# Nanobody variants against a DUF3024 domain-containing protein

The target is a DUF3024 domain-containing protein from Alteromonadales.

Target sequence: MKITNVVKDSVNQEASDLINNTLKPRYIKHEIENNFSNQLFDISLKWRGSSLYFLAKYNCVAENAISPTFESKFARLVFVGDNRFNLSYMRHTDKWFELHSGLSSKECFKAIEAQPYFVV

Starting nanobody, numbered sequentially along the chain: EVQLVESGGGLVKPGGSLRLSCAASGFTLSTSVMAWFRQAPGKEREFVSAIFRGGDTEYADSVKGRFTISRDNAKNSLYLQMNSLRAEDTAVYYCARSGGVLGGLKERFFTYWGQGTLVTVSS

Backbone model:
Amino acid sequence: MKITNVVKDSVNQEASDLINNTLKPRYIKHEIENNFSNQLFDISLKWRGSSLYFLAKYNCVAENAISPTFESKFARLVFVGDNRFNLSYMRHTDKWFELHSGLSSKECFKAIEAQPYFVV
Amino acid sequence: EVQLVESGGGLVKPGGSLRLSCAASGFTLSTSVMAWFRQAPGKEREFVSAIFRGGDTEYADSVKGRFTISRDNAKNSLYLQMNSLRAEDTAVYYCARSGGVLGGLKERFFTYWGQGTLVTVSS
């Protein structure tokens, strides 16, 4: 299903508000809690076609890392028409698992905020 | 001080069963996503199973139907019941507690680990 630019812009704004007002303040820390955990420094969005991805960005703690940072996609909304989305999280297999189908954008963002599949 | 102590590993024949335990201290186990990982000789540590705060579970495809994760909140303990064991299940098994981070059930997102318990499945 093709998503219209009007819906895409509206959903993008709602997702940005969730990131800036809730996720970043909650999960981005000023200080490192321990020296062996990768440190979250940013949360961002990416569209690919009619799908919206949430990305967590980390600084690598490993001295020999190929890059000083890496990304993890932790949530995906797939537009299915009628202003509805299928919401997925990333399984340990690097495959998406569909948790909920046919949700409004608001319902998706409440789930991302509250459900443990997105924050482990 | 958070601590995780695994026990219950040992030598078992193929087709046998074993129950692993993980005693948690320094936190209430049910407030965290808890997981079992394993590392076979010469391989990277891999996900085995997780139990989420609300009690939902997830399993690696290779163990689904054979292993059962559970917890006992009164004893603050995590368990892994392993049935129909195979040679490929031979590994050091680790109990792990999530760090409350975004990104899912990957090793890199768990911050507290036990020392591990060895499971050997051999004829």

All structures and outcomes here are computed predictions, and none has been checked by experiment.

1. S98D, in the binder's CDR3, is predicted to destabilize the complex relative to the starting design, which serves as the template. Ser98 rests against target Val120 and hydrogen-bonds to its backbone, whereas the aspartate mutant cannot be placed reliably. Val120 ends the target chain, so a plausible cause is that a negative charge replaces a hydroxyl donor near the terminal carboxylate. Ser98 stays.

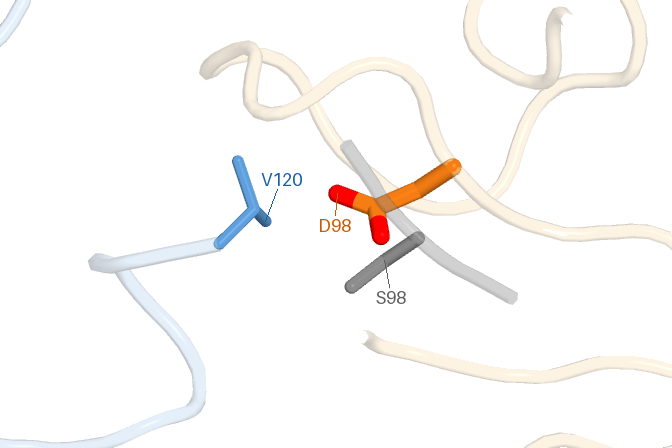
The S98D site beside target Val120, with the old side chain in gray, the new one in orange and the target in blue. Only one of the repeated predictions is pictured each time, with dashes for its possible hydrogen bonds; a bond that most other predictions lack is treated as absent in the text.

2. L102V, also in CDR3, is inferior by the score. Leu102 sits among target Tyr27, Ile43 and Phe74, and its backbone hydrogen-bonds to target Tyr58. The mutant yields no dependable model of the complex. Valine is a carbon shorter and branches nearer the backbone, so it probably fills this hydrophobic pocket less well. The template is unchanged.

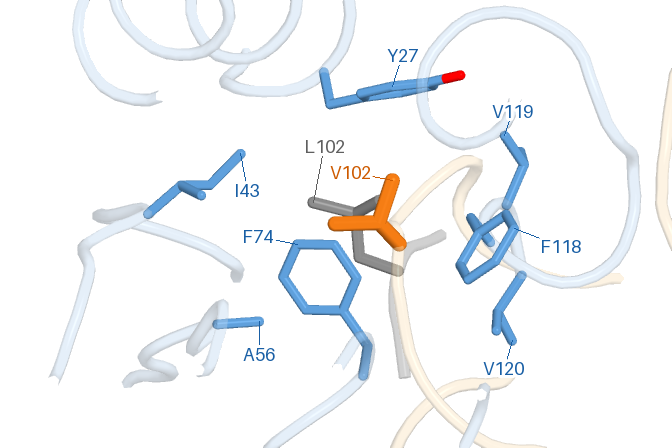
L102V among target residues including Tyr27, Ile43 and Phe74.

3. The CDR2 edit F52Y is predicted to stabilize the complex. Either ring lies against target Pro116 and Tyr117, and binder Ser98 loses its hydrogen bond to target Val120, so the contacts do not explain the gain. The added hydroxyl may suit a partly exposed site, but it has no modelled hydrogen bond to the target. This mutant becomes the template.

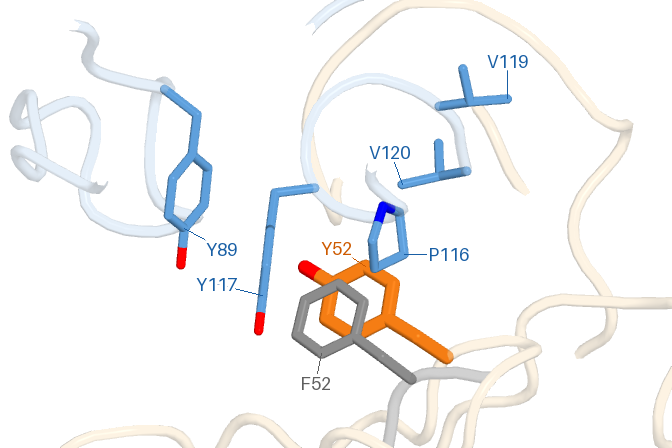
F52Y with target Tyr89, Pro116 and Tyr117.

4. L105Y, in CDR3, is far inferior by the score. Leu105 makes a nonpolar contact with target Val120, and with tyrosine in its place the binder's position becomes uncertain. The larger, more rigid ring may not fit between the loop and the target. Leucine is retained.

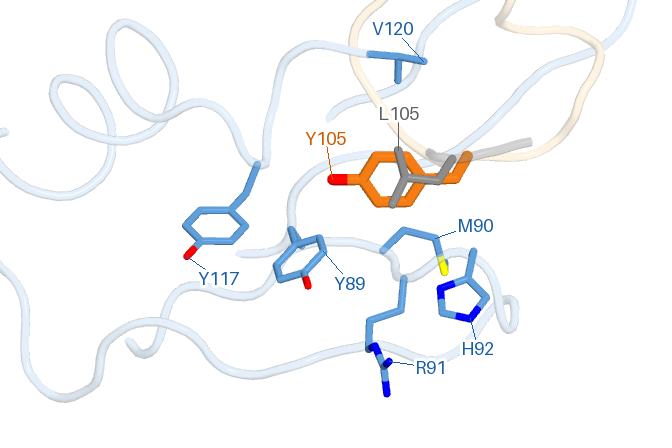
L105Y near target Met90, Arg91, His92 and Val120.

5. R108H, further along CDR3, is predicted to destabilize the complex greatly. Arg108 lies against target Phe70 and forms no salt bridge with the target, which suggests that its reach and packing surface are what count. Histidine is shorter and may be unable to cover that ring, though there is no trustworthy structure to confirm this. The edit is dropped.

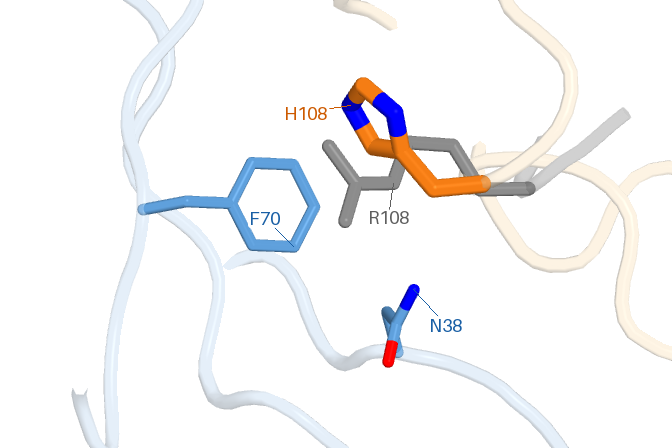
R108H with target Asn38 and Phe70.

6. The L102W mutant is much inferior to the template by the score. Leucine's fit against target Tyr27, Ile43 and Phe74 gives way to a poorly defined complex. The indole is probably too bulky, and together with the valine result this points to a pocket that selects for size and shape as well as hydrophobicity. Leu102 remains.

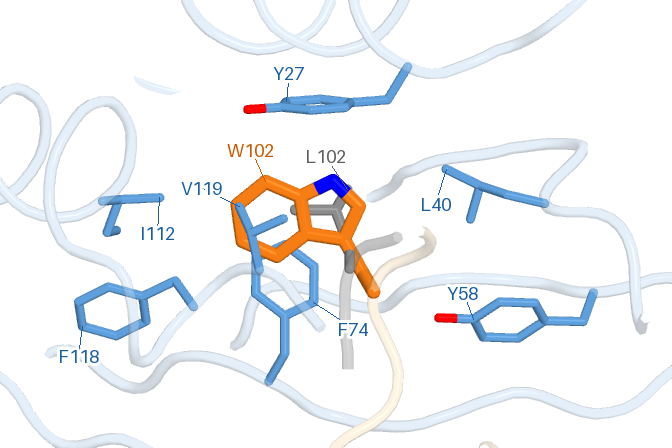
L102W surrounded by target Tyr27, Leu40, Tyr58 and Phe74.

7. V101G, in CDR3, is superior by the score. In the template, Val101 touches target Tyr58 and shares a main-chain hydrogen bond with target Val120. Glycine keeps that bond but gives up the Tyr58 contact, and binder Leu105 no longer rests on Val120. Lost contacts cannot readily account for a gain; removing a β-branched side chain may instead let the loop adopt a less strained shape. Gly101 is carried forward.

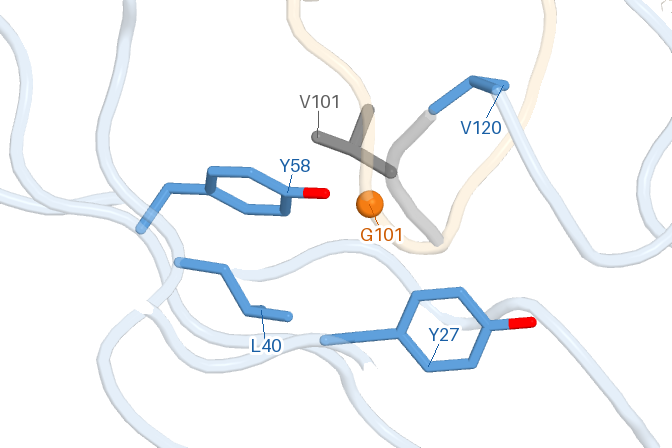
V101G with target Tyr27, Leu40, Tyr58 and Val120.

8. G101D leaves the predicted stability essentially unchanged. Aspartate preserves the main-chain bond to target Val120 and touches target Tyr58, while binder Leu105 regains its contact with Val120. Both contacts lost with V101G thus return without a net benefit, suggesting that they contribute little. The template keeps glycine.

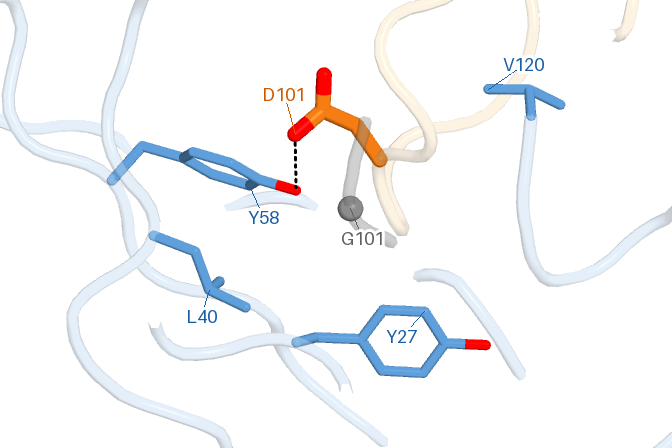
G101D beside target Tyr58 and Val120.

9. G101A is about level with the template by the score. Alanine also holds the backbone bond to target Val120 and restores binder Leu105's contact with that residue. Since glycine, aspartate and alanine fare alike, the earlier gain more likely comes from removing valine than from any flexibility unique to glycine. Gly101 stays in place.

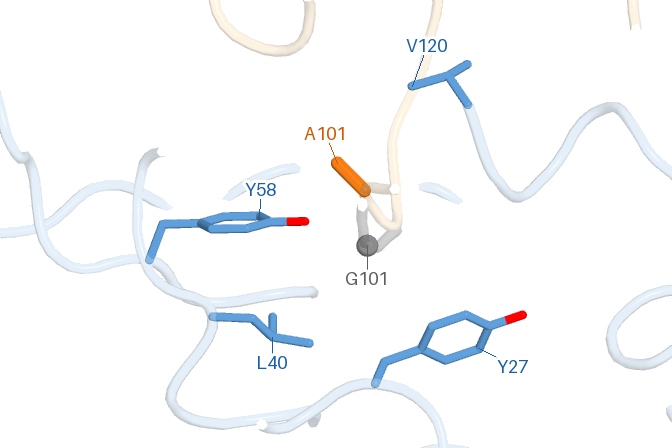
G101A in the vicinity of target Tyr27, Leu40, Tyr58 and Val120.

10. L102T is predicted to destabilize the complex severely. No reliable arrangement emerges to replace leucine's packing with target Tyr27, Ile43 and Phe74. Threonine shares valine's short, branched shape and would also bring a hydroxyl into largely nonpolar surroundings, which may account for the large penalty. The edit is not kept.

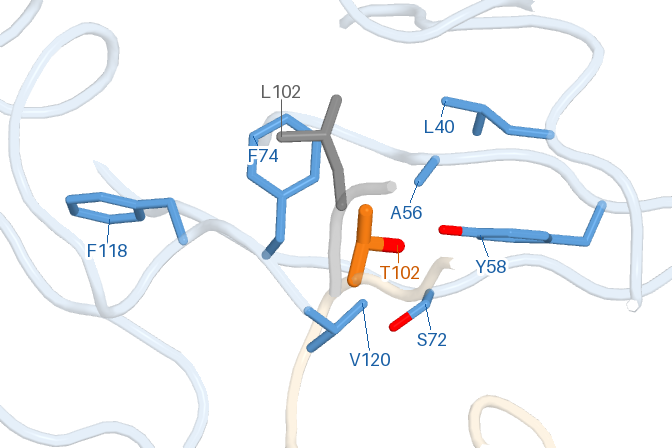
L102T, overlaid on the earlier design's pose, with target Ala56, Tyr58, Phe74 and Phe118.

11. D56V, in CDR2, is predicted to stabilize the complex. The template's Asp56 hydrogen-bonds to target Tyr117; valine trades that bond for packing against both Pro116 and Tyr117, the surface that binder Tyr52 also covers. These two rings appear to suit a small hydrophobic partner better than a carboxylate, which is costly to strip of water. Val56 joins the template.

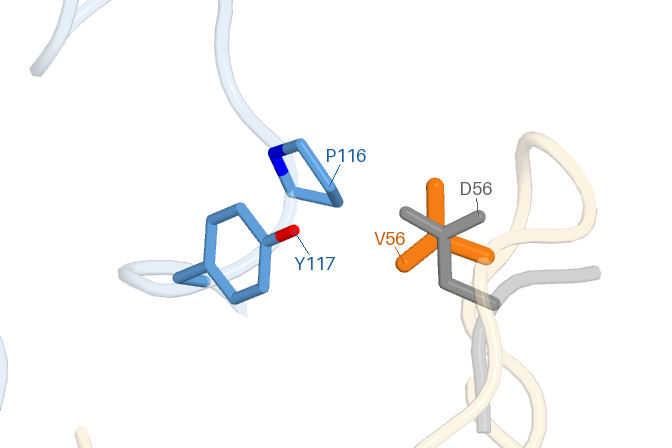
D56V next to target Pro116 and Tyr117.

12. T111A, near the end of CDR3, is superior by the score. Thr111 presses on target Ser37, whereas alanine only grazes Phe36 and Ser37. Elsewhere, binder Tyr112 comes to rest on target Phe36, and binder Ser98 and Lys106 gain hydrogen bonds to the backbones of target Val120 and His92, respectively. The benefit is probably indirect, with a smaller side chain letting the rest of the loop settle. The mutant is the new template.

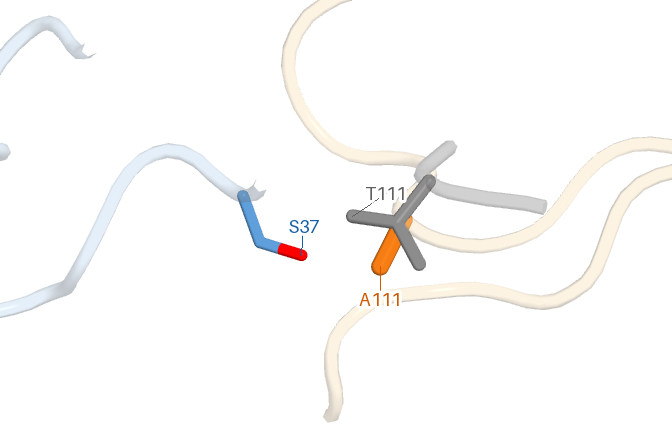
T111A beside target Ser37.

13. L102I is inferior by the score. Isoleucine keeps the contacts with target Tyr27 and Phe74 and the backbone bond to Tyr58, but exchanges Ile43 for Leu23 and Ala56. The binder also loses the hydrogen bonds just regained by Ser98 and Lys106, along with Phe109's packing against target Val120. Even at the same volume, moving the branch point seems to disturb the seating of CDR3. The template retains leucine.

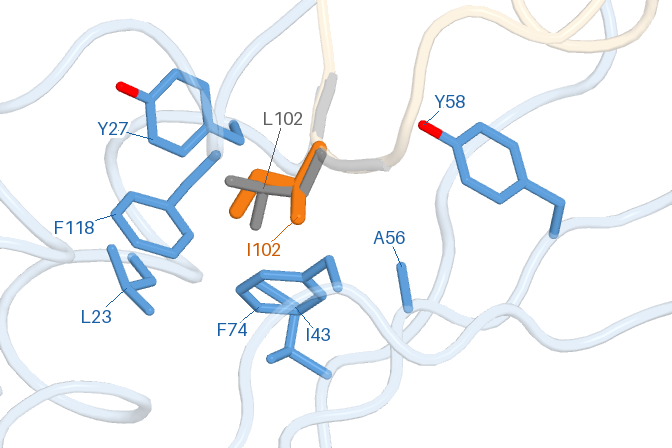
L102I among target Leu23, Tyr27, Ile43, Ala56 and Phe74.

14. Y52F, which restores the starting residue, is predicted to destabilize the complex strongly. Tyr52 contacts target Pro116 and Tyr117, but phenylalanine now reaches only Pro116, and the backbone of binder Gly99 loses a hydrogen bond to target Lys29. The hydroxyl may help to position the ring. This loss is larger than the gain from F52Y, suggesting that the intervening edits make the design more dependent on tyrosine, which stays.

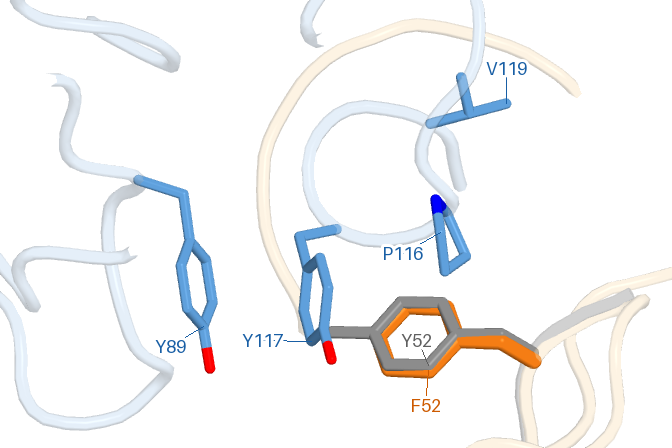
Y52F with target Tyr89, Pro116, Tyr117 and Val119.

15. The CDR3 edit G104K is far inferior by the score. Gly104 makes only glancing contact with target Met90 and Val120, and the lysine mutant has no well-supported placement. There may be no room for a long, charged side chain, or the loop may need backbone angles that glycine adopts most easily. The template stands.

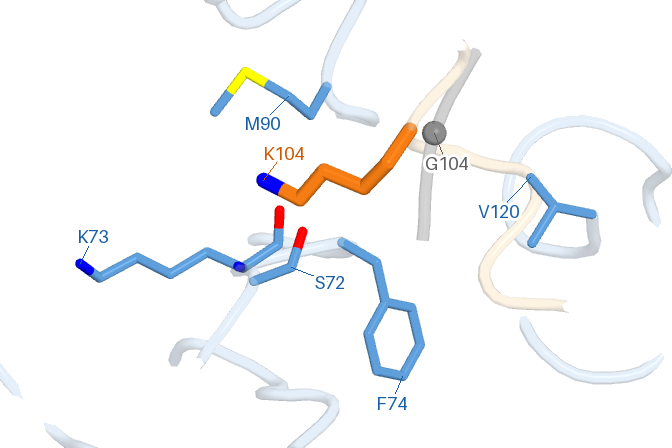
G104K, superimposed on the earlier design's pose, with target Ser72, Phe74, Met90 and Val120.

The best design is mutant 12, which carries F52Y, D56V, V101G and T111A. It is far superior to the starting design by the score, and its interface is predicted with confidence.

Final sequence: EVQLVESGGGLVKPGGSLRLSCAASGFTLSTSVMAWFRQAPGKEREFVSAIYRGGVTEYADSVKGRFTISRDNAKNSLYLQMNSLRAEDTAVYYCARSGGGLGGLKERFFAYWGQGTLVTVSS

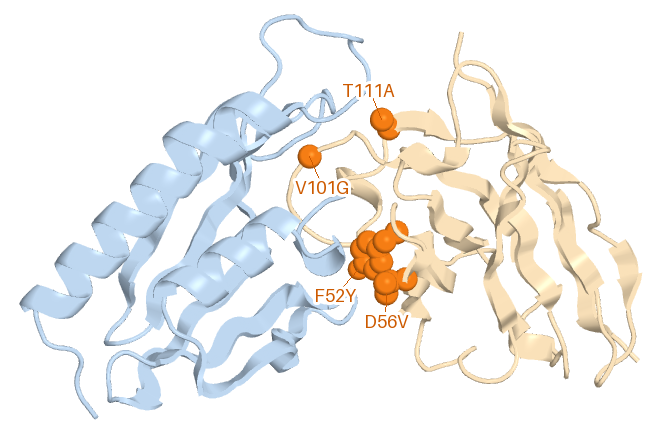
The whole final complex, with the target in pale blue, the binder in pale orange and the side chains that differ from the start as orange spheres.

The predictions favor a binder whose CDR3 fills the pocket formed by target Tyr27, Ile43 and Phe74 while holding the end of the target chain. Leucine at binder position 102 suits that pocket better than isoleucine, valine, threonine or tryptophan. The backbone of target Val120 makes hydrogen bonds with binder Arg53, Ser98, Gly100 and Gly101. Serine is preferred to aspartate at 98, while 101 accepts glycine, alanine or aspartate. On target Pro116 and Tyr117, the favored CDR2 pair is tyrosine at 52 and a small hydrophobic residue, valine, at 56.

Binder Arg108 and Phe109 cover target Phe70, and a small alanine at 111 appears to let binder Tyr112 reach target Phe36. Binder Glu58 and Asp61 form salt bridges with target Arg91, as binder Lys106 does with target Asp94, although no edit tests these pairs. The predictions argue against β-branched residues at binder positions 101, 102 and 111, and most strongly against added bulk in the middle of CDR3 (Trp102, Lys104 or Tyr105), threonine at 102, histidine at 108 and removal of the Tyr52 hydroxyl.